How does a small helical protein grip a surface made mostly of loops, where charges of both signs lie among prolines, tyrosines and exposed backbone? That is the problem posed by this site on ribosomal RNA small subunit methyltransferase G from Eubacteriales.

Target sequence: METEFKEKLQILLAGAEIEMTRQMLQQSVRYYTLLVEENKKYNLTSITKPEEAAEKHFLDSLLLLPDLDEYKKPQVIDVGSGAGFPGLPLKIIRPELQMTLMDSAGKKTLFIDKIISELGLQGARTVHARAEEHALEYREYYDLALSRAVAEMRVLMELTIPLIKVGGKVIISKGPGVQEEIKTATNALQMLGGEVERVREFTLPVSGDKRAVVRIAKTHTTPPKYPRRPGMPGKRPL

Starting binder sequence: SKEERVKQIMEEIIDAIQRNARQIAYYLKYVKDSAGGFSEEDKEQIRLRRDAIAKSMEKIVAKIEELDEAIK

In silico complex, binder last:
Amino acid sequence: METEFKEKLQILLAGAEIEMTRQMLQQSVRYYTLLVEENKKYNLTSITKPEEAAEKHFLDSLLLLPDLDEYKKPQVIDVGSGAGFPGLPLKIIRPELQMTLMDSAGKKTLFIDKIISELGLQGARTVHARAEEHALEYREYYDLALSRAVAEMRVLMELTIPLIKVGGKVIISKGPGVQEEIKTATNALQMLGGEVERVREFTLPVSGDKRAVVRIAKTHTTPPKYPRRPGMPGKRPL
Amino acid sequence: SKEERVKQIMEEIIDAIQRNARQIAYYLKYVKDSAGGFSEEDKEQIRLRRDAIAKSMEKIVAKIEELDEAIK
Repeated sequence: METEFKEKLQILLAGAEIEMTRQMLQQSVRYYTLLVEENKKYNLTSITKPEEAAEKHFLDSLLLLPDLDEYKKPQVIDVGSGAGFPGLPLKIIRPELQMTLMDSAGKKTLFIDKIISELGLQGARTVHARAEEHALEYREYYDLALSRAVAEMRVLMELTIPLIKVGGKVIISKGPGVQEEIKTATNALQMLGGEVERVREFTLPVSGDKRAVVRIAKTHTTPPKYPRRPGMPGKRPL
Repeated sequence: SKEERVKQIMEEIIDAIQRNARQIAYYLKYVKDSAGGFSEEDKEQIRLRRDAIAKSMEKIVAKIEELDEAIK
């Protein structure tokens, strides 16, 4: 299981021209092992098979790396981090990231805390909150917001854009149909002060799954009334 | 070390003060933008922001107390 995960991850990373040091690889294997172990107690993910996890959790998260290149020590928030994707794989490869991993589920943040401790990650922390609540204190605080959360893009825009500085970026991972989602998010982007800057599309090498990474630039301050109160963005998307 | 801990707490206090100032600025802007007529939703949103400001001020005081302890 661990050996197969390590071997599959190395093959996938080589194919994507992503380099890991020995330490980064060991940290990734430890993270995977703990994910599988803790998943028996909590339903953290449905994806635990070695090759599937290497592709759909680790490689998929690392597809965001090019969108981080121009930043040295950014303040980064992973919104709806779940079991720590995409934030933790990115933090492993880019240890200089000041990573905040946020999720509204306590079981998820407890698991992420365990990974931070076990891997000795410095400059990483969790937040157990909804994005709307966190924004009451951390409005326009972060350089980057990341998300792989399962939600409509227009909902994600209201959960992420208010948290980042003008000049910052939102970087989100999506499945098929990204161009249609962008069209439905046009109003939300305009209202929140964001615009789509780049879309990169991929086909994952093992599963054949279609993926996309969307980068949104924040060009204007977000009006004070956004984000709306907890639950409203999901209930009545902009 | 003690010196590193003290420095870190000081940086956290400064960061918290800056975040609180930003909270206040946006709270005042919301009130100003709504001054033509405060809906019930506006009043609720303004109240939530006021409460967040007050909570952040309590955190700053607690951090100052933490600094006092670290100096000992």

All structures and binding effects here are predictions from evaluating modelled interfaces, not measurements. Each step makes one substitution in the template, the best binder so far.

## Binder position 59

What happens with Lys59Ile, in the binder's second helix? It comes out far behind in the prediction. Lysine forms a salt bridge with the target's Glu137, while the shorter, uncharged isoleucine hardly reaches that residue. The binder's Gln23 also stops packing against the target's Leu136. The lost charge pair is the likely cost.

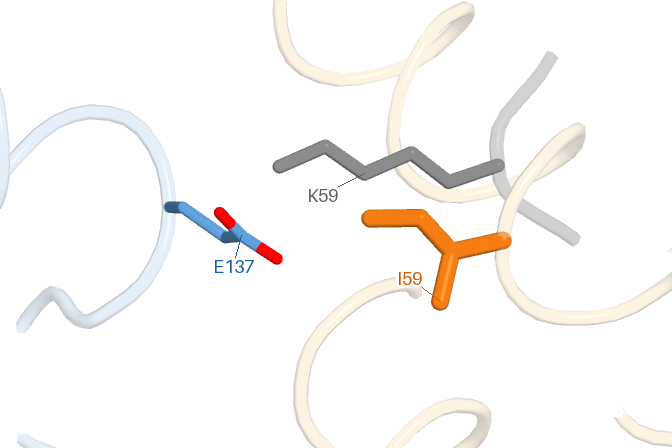
Lys59Ile near the target's Glu137, with the old side chain gray, the new one orange and target residues blue. Throughout, dashed lines are the polar contacts of just the one model drawn; the text goes by what most predictions agree on, which may be fewer bonds.

## Binder position 22

How does Arg22Tyr fare in the first helix? Predicted affinity is lower. Arginine only grazes the target's Arg139, Glu140 and Tyr141, whereas tyrosine packs against Arg139 and Glu140 and hydrogen-bonds to the latter. These added contacts do not explain the decline.

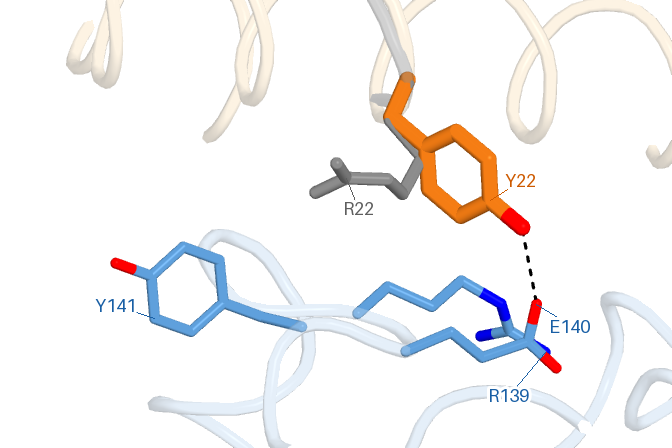
Arg22Tyr with the target's Arg139, Glu140 and Tyr141.

## Binder position 26

What does Tyr26Lys do, also in the first helix? The variant falls far behind in the prediction. Tyrosine rests against the target's Arg139 and Pro224 and hydrogen-bonds to Glu140, linking two stretches of loop. With lysine, the complex cannot be modelled reliably, so its contacts are unknown. A flexible chain probably cannot replace the broad ring.

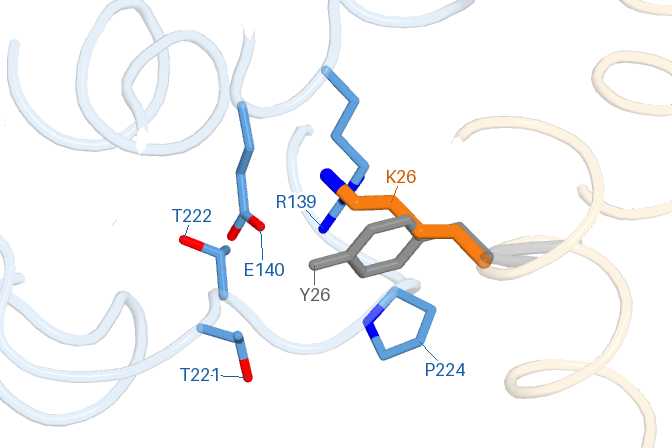
Tyr26Lys, laid onto the earlier design's pose, with the target's Arg139, Glu140 and Pro224.

## Binder position 30

And Tyr30Lys, one helical turn along? Predicted affinity is much lower. Tyrosine packs against the target's Pro224 and Lys225, but the lysine variant yields no dependable binding arrangement. Aromatic faces often pair well with proline rings, and losing that pairing may be the cause.

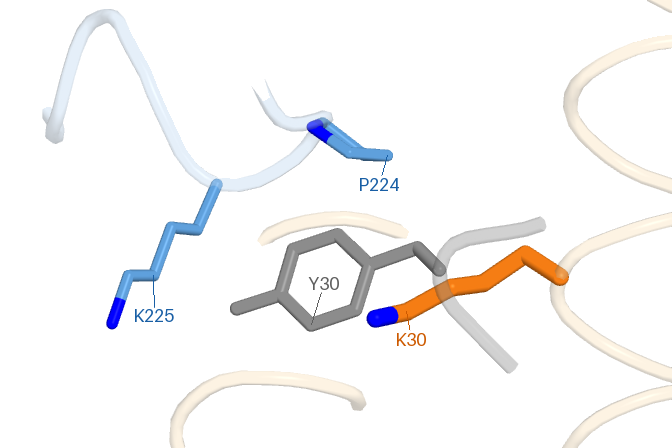
Tyr30Lys beside the target's Pro224 and Lys225.

## Binder position 23

Where does Gln23Ala leave the design? It comes out ahead in the prediction. In the first helix, glutamine packs against the target's Leu136 and Glu137 and hydrogen-bonds to the Leu136 backbone. Alanine just brushes Leu136, but the binder's Tyr26 now packs against the target's Glu140. The smaller side chain may let the helix settle more closely, outweighing the lost bond. Ala23 enters the template.

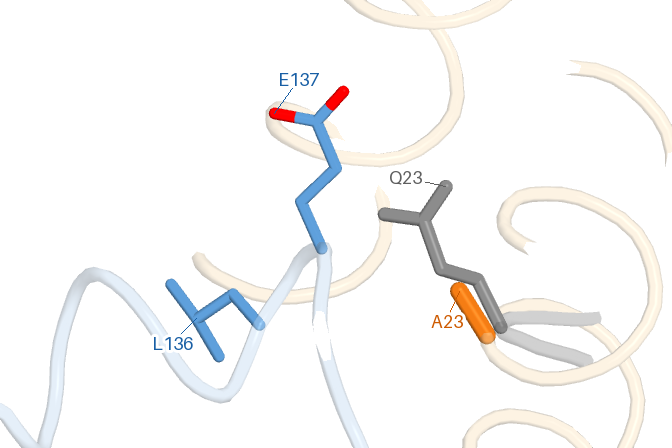
Gln23Ala next to the target's Leu136 and Glu137.

## Binder position 33

What comes of Asp33Glu, late in the first helix? Predicted affinity is about the same. Aspartate scarcely meets the target's Pro224, and glutamate, a methylene longer, packs against it. This extra contact seems to matter little, and the template keeps aspartate.

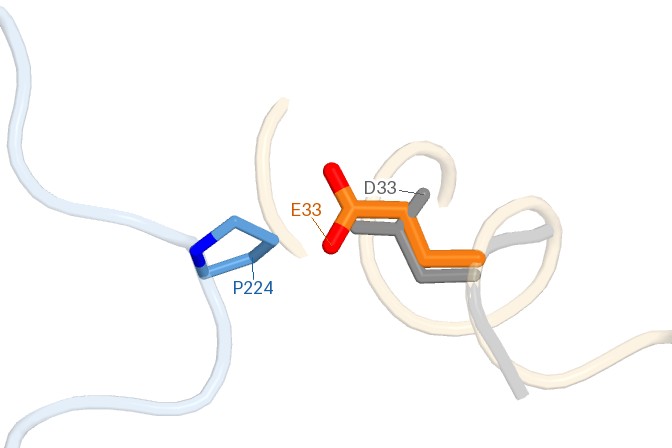
Asp33Glu near the target's Pro224.

## Binder position 41

How does Glu41Asp compare, early in the second helix? The two finish roughly level in the prediction. Glutamate packs against the target's Arg229 and forms a salt bridge with it. Aspartate gives up the packing but keeps the bridge, suggesting that charge matters more than length. Glutamate stays.

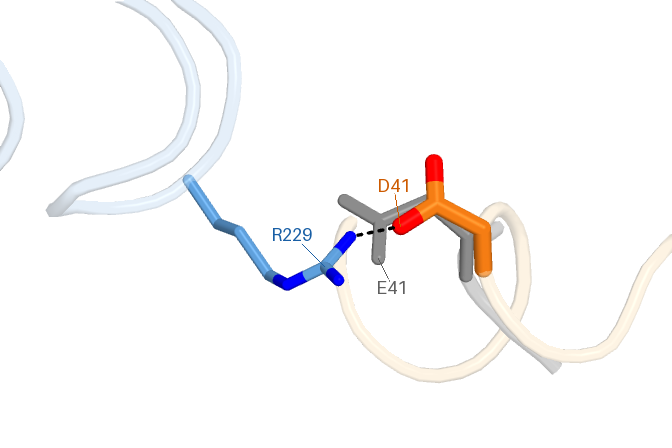
Glu41Asp with the target's Arg229.

## Binder position 19

What is the effect of Arg19Val in the first helix? Predicted affinity hardly moves. Arginine forms a salt bridge with the target's Glu137, hydrogen-bonds to Tyr138 and packs against Tyr138 and Tyr141. Valine loses the polar links but packs against all these residues. The binder's Arg49 and Ala52 also gain packing with the target's Leu136 and Glu137, respectively. Nonpolar contact may offset the losses, but the template retains arginine.

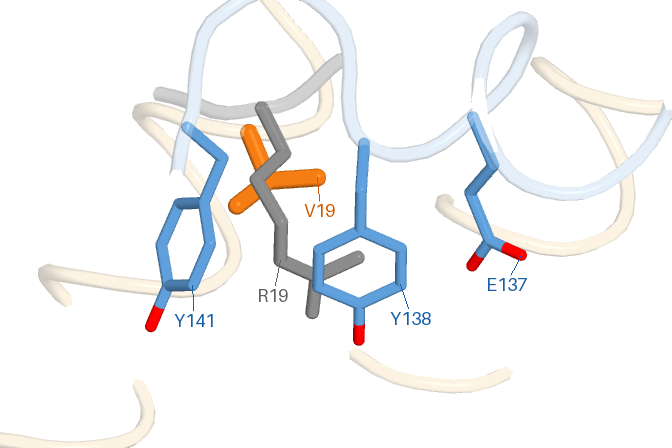
Arg19Val among the target's Glu137, Tyr138 and Tyr141.

## Binder position 56

What about Ser56Met, in the second helix? Predicted affinity is higher. Serine is only just in contact with the target's Glu137, while the longer methionine packs against it, plausibly filling a gap.

Hydrogen bonds shift too. The binder's Arg19 trades its bond to the target's Tyr138 for one to the Glu137 backbone. The binder's Gln45 and Arg49 gain bonds to the target backbone at Arg229 and Pro227, respectively. Met56 joins Ala23 in the template.

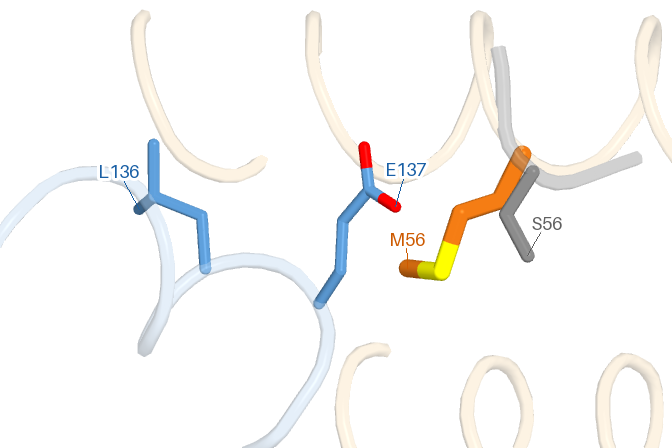
Ser56Met beside the target's Leu136 and Glu137.

## Binder position 22 again

How does Arg22Tyr fare with Ala23 and Met56 present? It lands far behind in the prediction. Arginine now packs against the target's Arg139; tyrosine keeps that contact and again packs against and hydrogen-bonds to Glu140.

Elsewhere, the binder loses Arg19's salt bridge to the target's Glu137, Tyr26's packing on Glu140 and Gln45's bond to the Arg229 backbone. Tyrosine may gain its local contacts at the expense of the wider fit.

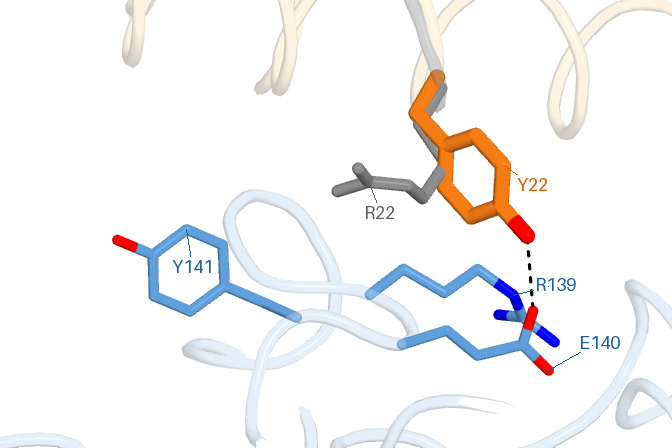
Arg22Tyr with the target's Arg139, Glu140 and Tyr141.

## Binder position 26 again

What does Tyr26Trp bring? Predicted affinity is far lower. Tryptophan preserves the packing against the target's Arg139, Glu140 and Pro224, but not the hydrogen bond to Glu140. The binder's Leu48 gains contact with the target's Leu136, while its Arg19 and Gln45 lose bonds to the target backbone. Together with the lysine result, this suggests that both tyrosine's ring size and its hydroxyl matter.

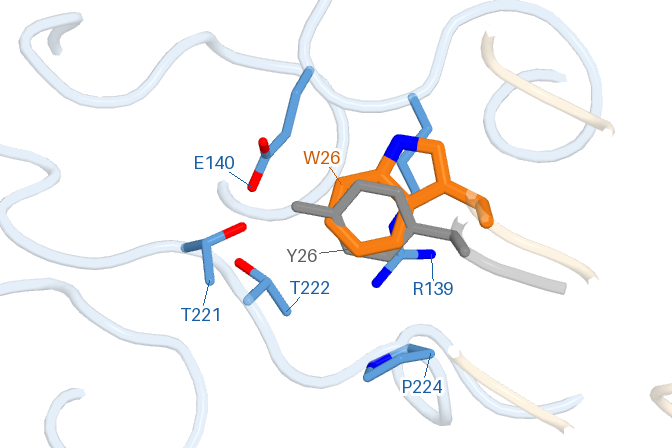
Tyr26Trp with the target's Arg139, Glu140 and Pro224.

## Binder position 30 again

How does Tyr30Gln turn out? In the prediction, it trails far behind the template. Glutamine only skims the target's Pro224 and Lys225, where tyrosine packs. The binder's Gln45 gains a bond to the target's Pro227 backbone, but contacts made by binder residues Arg19, Tyr26 and Gln45 disappear. As with lysine, the missing ring is the probable cause.

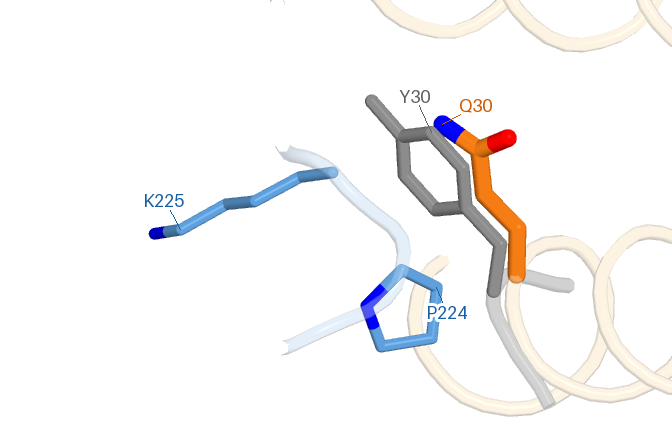
Tyr30Gln beside the target's Pro224 and Lys225.

## Binder position 45

What follows from Gln45Met in the second helix? Predicted affinity is much lower. Glutamine hydrogen-bonds to the target backbone at Lys225 and Arg229 and packs against Arg228. Methionine, lacking an amide, merely packs against Arg229. The binder's Arg19 also loses its polar links to the target's Glu137. The exposed loop backbone appears to need a hydrogen-bonding partner.

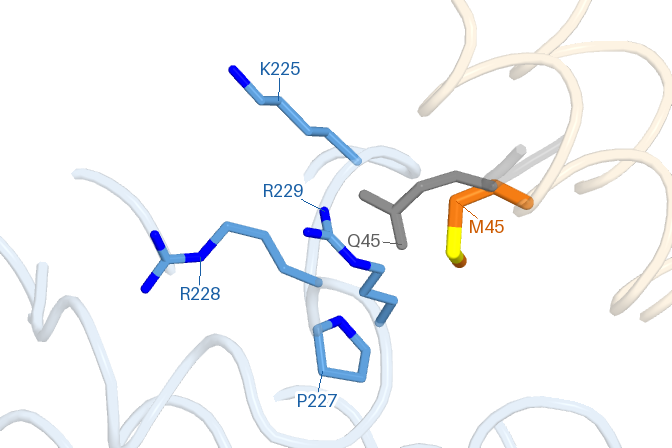
Gln45Met along the target's Lys225, Pro227, Arg228 and Arg229.

## Binder position 52

What happens with Ala52Trp, further along that helix? The prediction puts it far behind. Both side chains pack against the target's Leu136. With tryptophan, the binder's Arg19 packs against the target's Glu137 but loses its bond to that residue's backbone, and the binder's Lys59 loses its salt bridge. The bulky ring probably nudges the helices out of position.

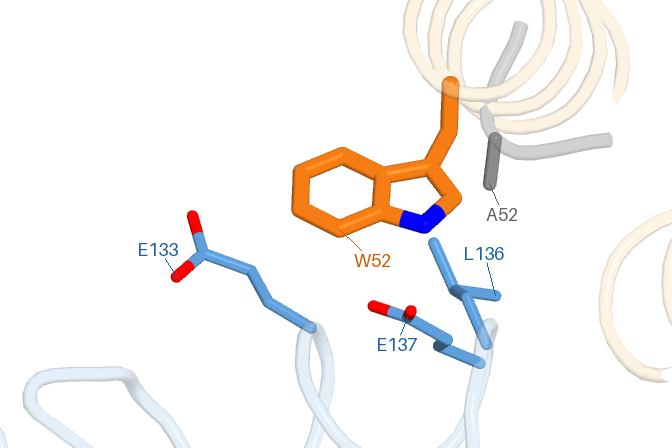
Ala52Trp near the target's Glu133, Leu136 and Glu137.

## Binder position 41 again

And Glu41Gln? Predicted affinity is far lower. Glutamine has nearly glutamate's shape but no charge, and the salt bridge to the target's Arg229 dwindles to a faint contact. The binder's Arg19 and Gln45 also lose bonds to the target backbone. Since aspartate is tolerated, negative charge looks like the key property.

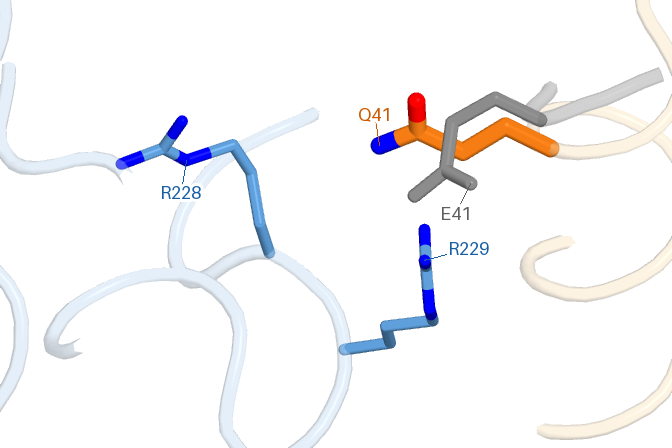
Glu41Gln with the target's Arg228 and Arg229.

## What the target wants

The best design carries Gln23Ala and Ser56Met. It comes out ahead of the start in the prediction, with a confidently modelled interface.

Final binder sequence: SKEERVKQIMEEIIDAIQRNARAIAYYLKYVKDSAGGFSEEDKEQIRLRRDAIAKMMEKIVAKIEELDEAIK

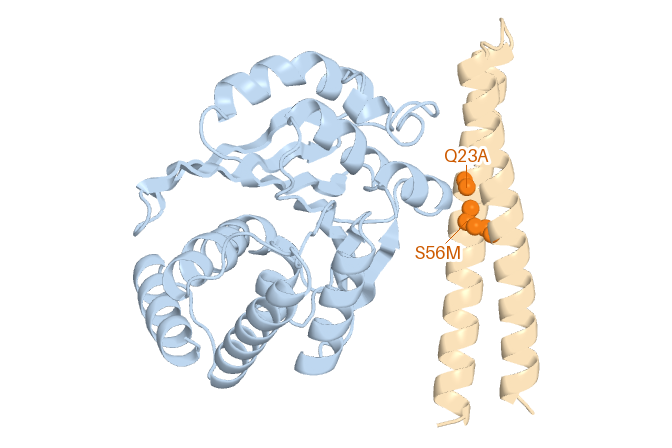
The whole final complex, with the target pale blue, the binder pale orange and the side chains that differ from the start as orange spheres.

The predictions favor tyrosines at binder positions 26 and 30, both packed against the target's Pro224, with the first also hydrogen-bonded to Glu140. They favor an acid at binder position 41 for the target's Arg229, lysine at 59 for Glu137, and glutamine at 45 for the loop backbone. Around the target's Leu136 and Glu137, they prefer small residues at binder positions 23 and 52 and a longer, nonpolar methionine at 56.

Binder positions 19 and 33 appear more forgiving. The predictions argue against replacing either interface tyrosine, removing the charge at 41 or 59, giving up the amide at 45, or adding tyrosine at 22 or tryptophan at 52. An extra local contact seems worthwhile only when the rest of the interface keeps its fit.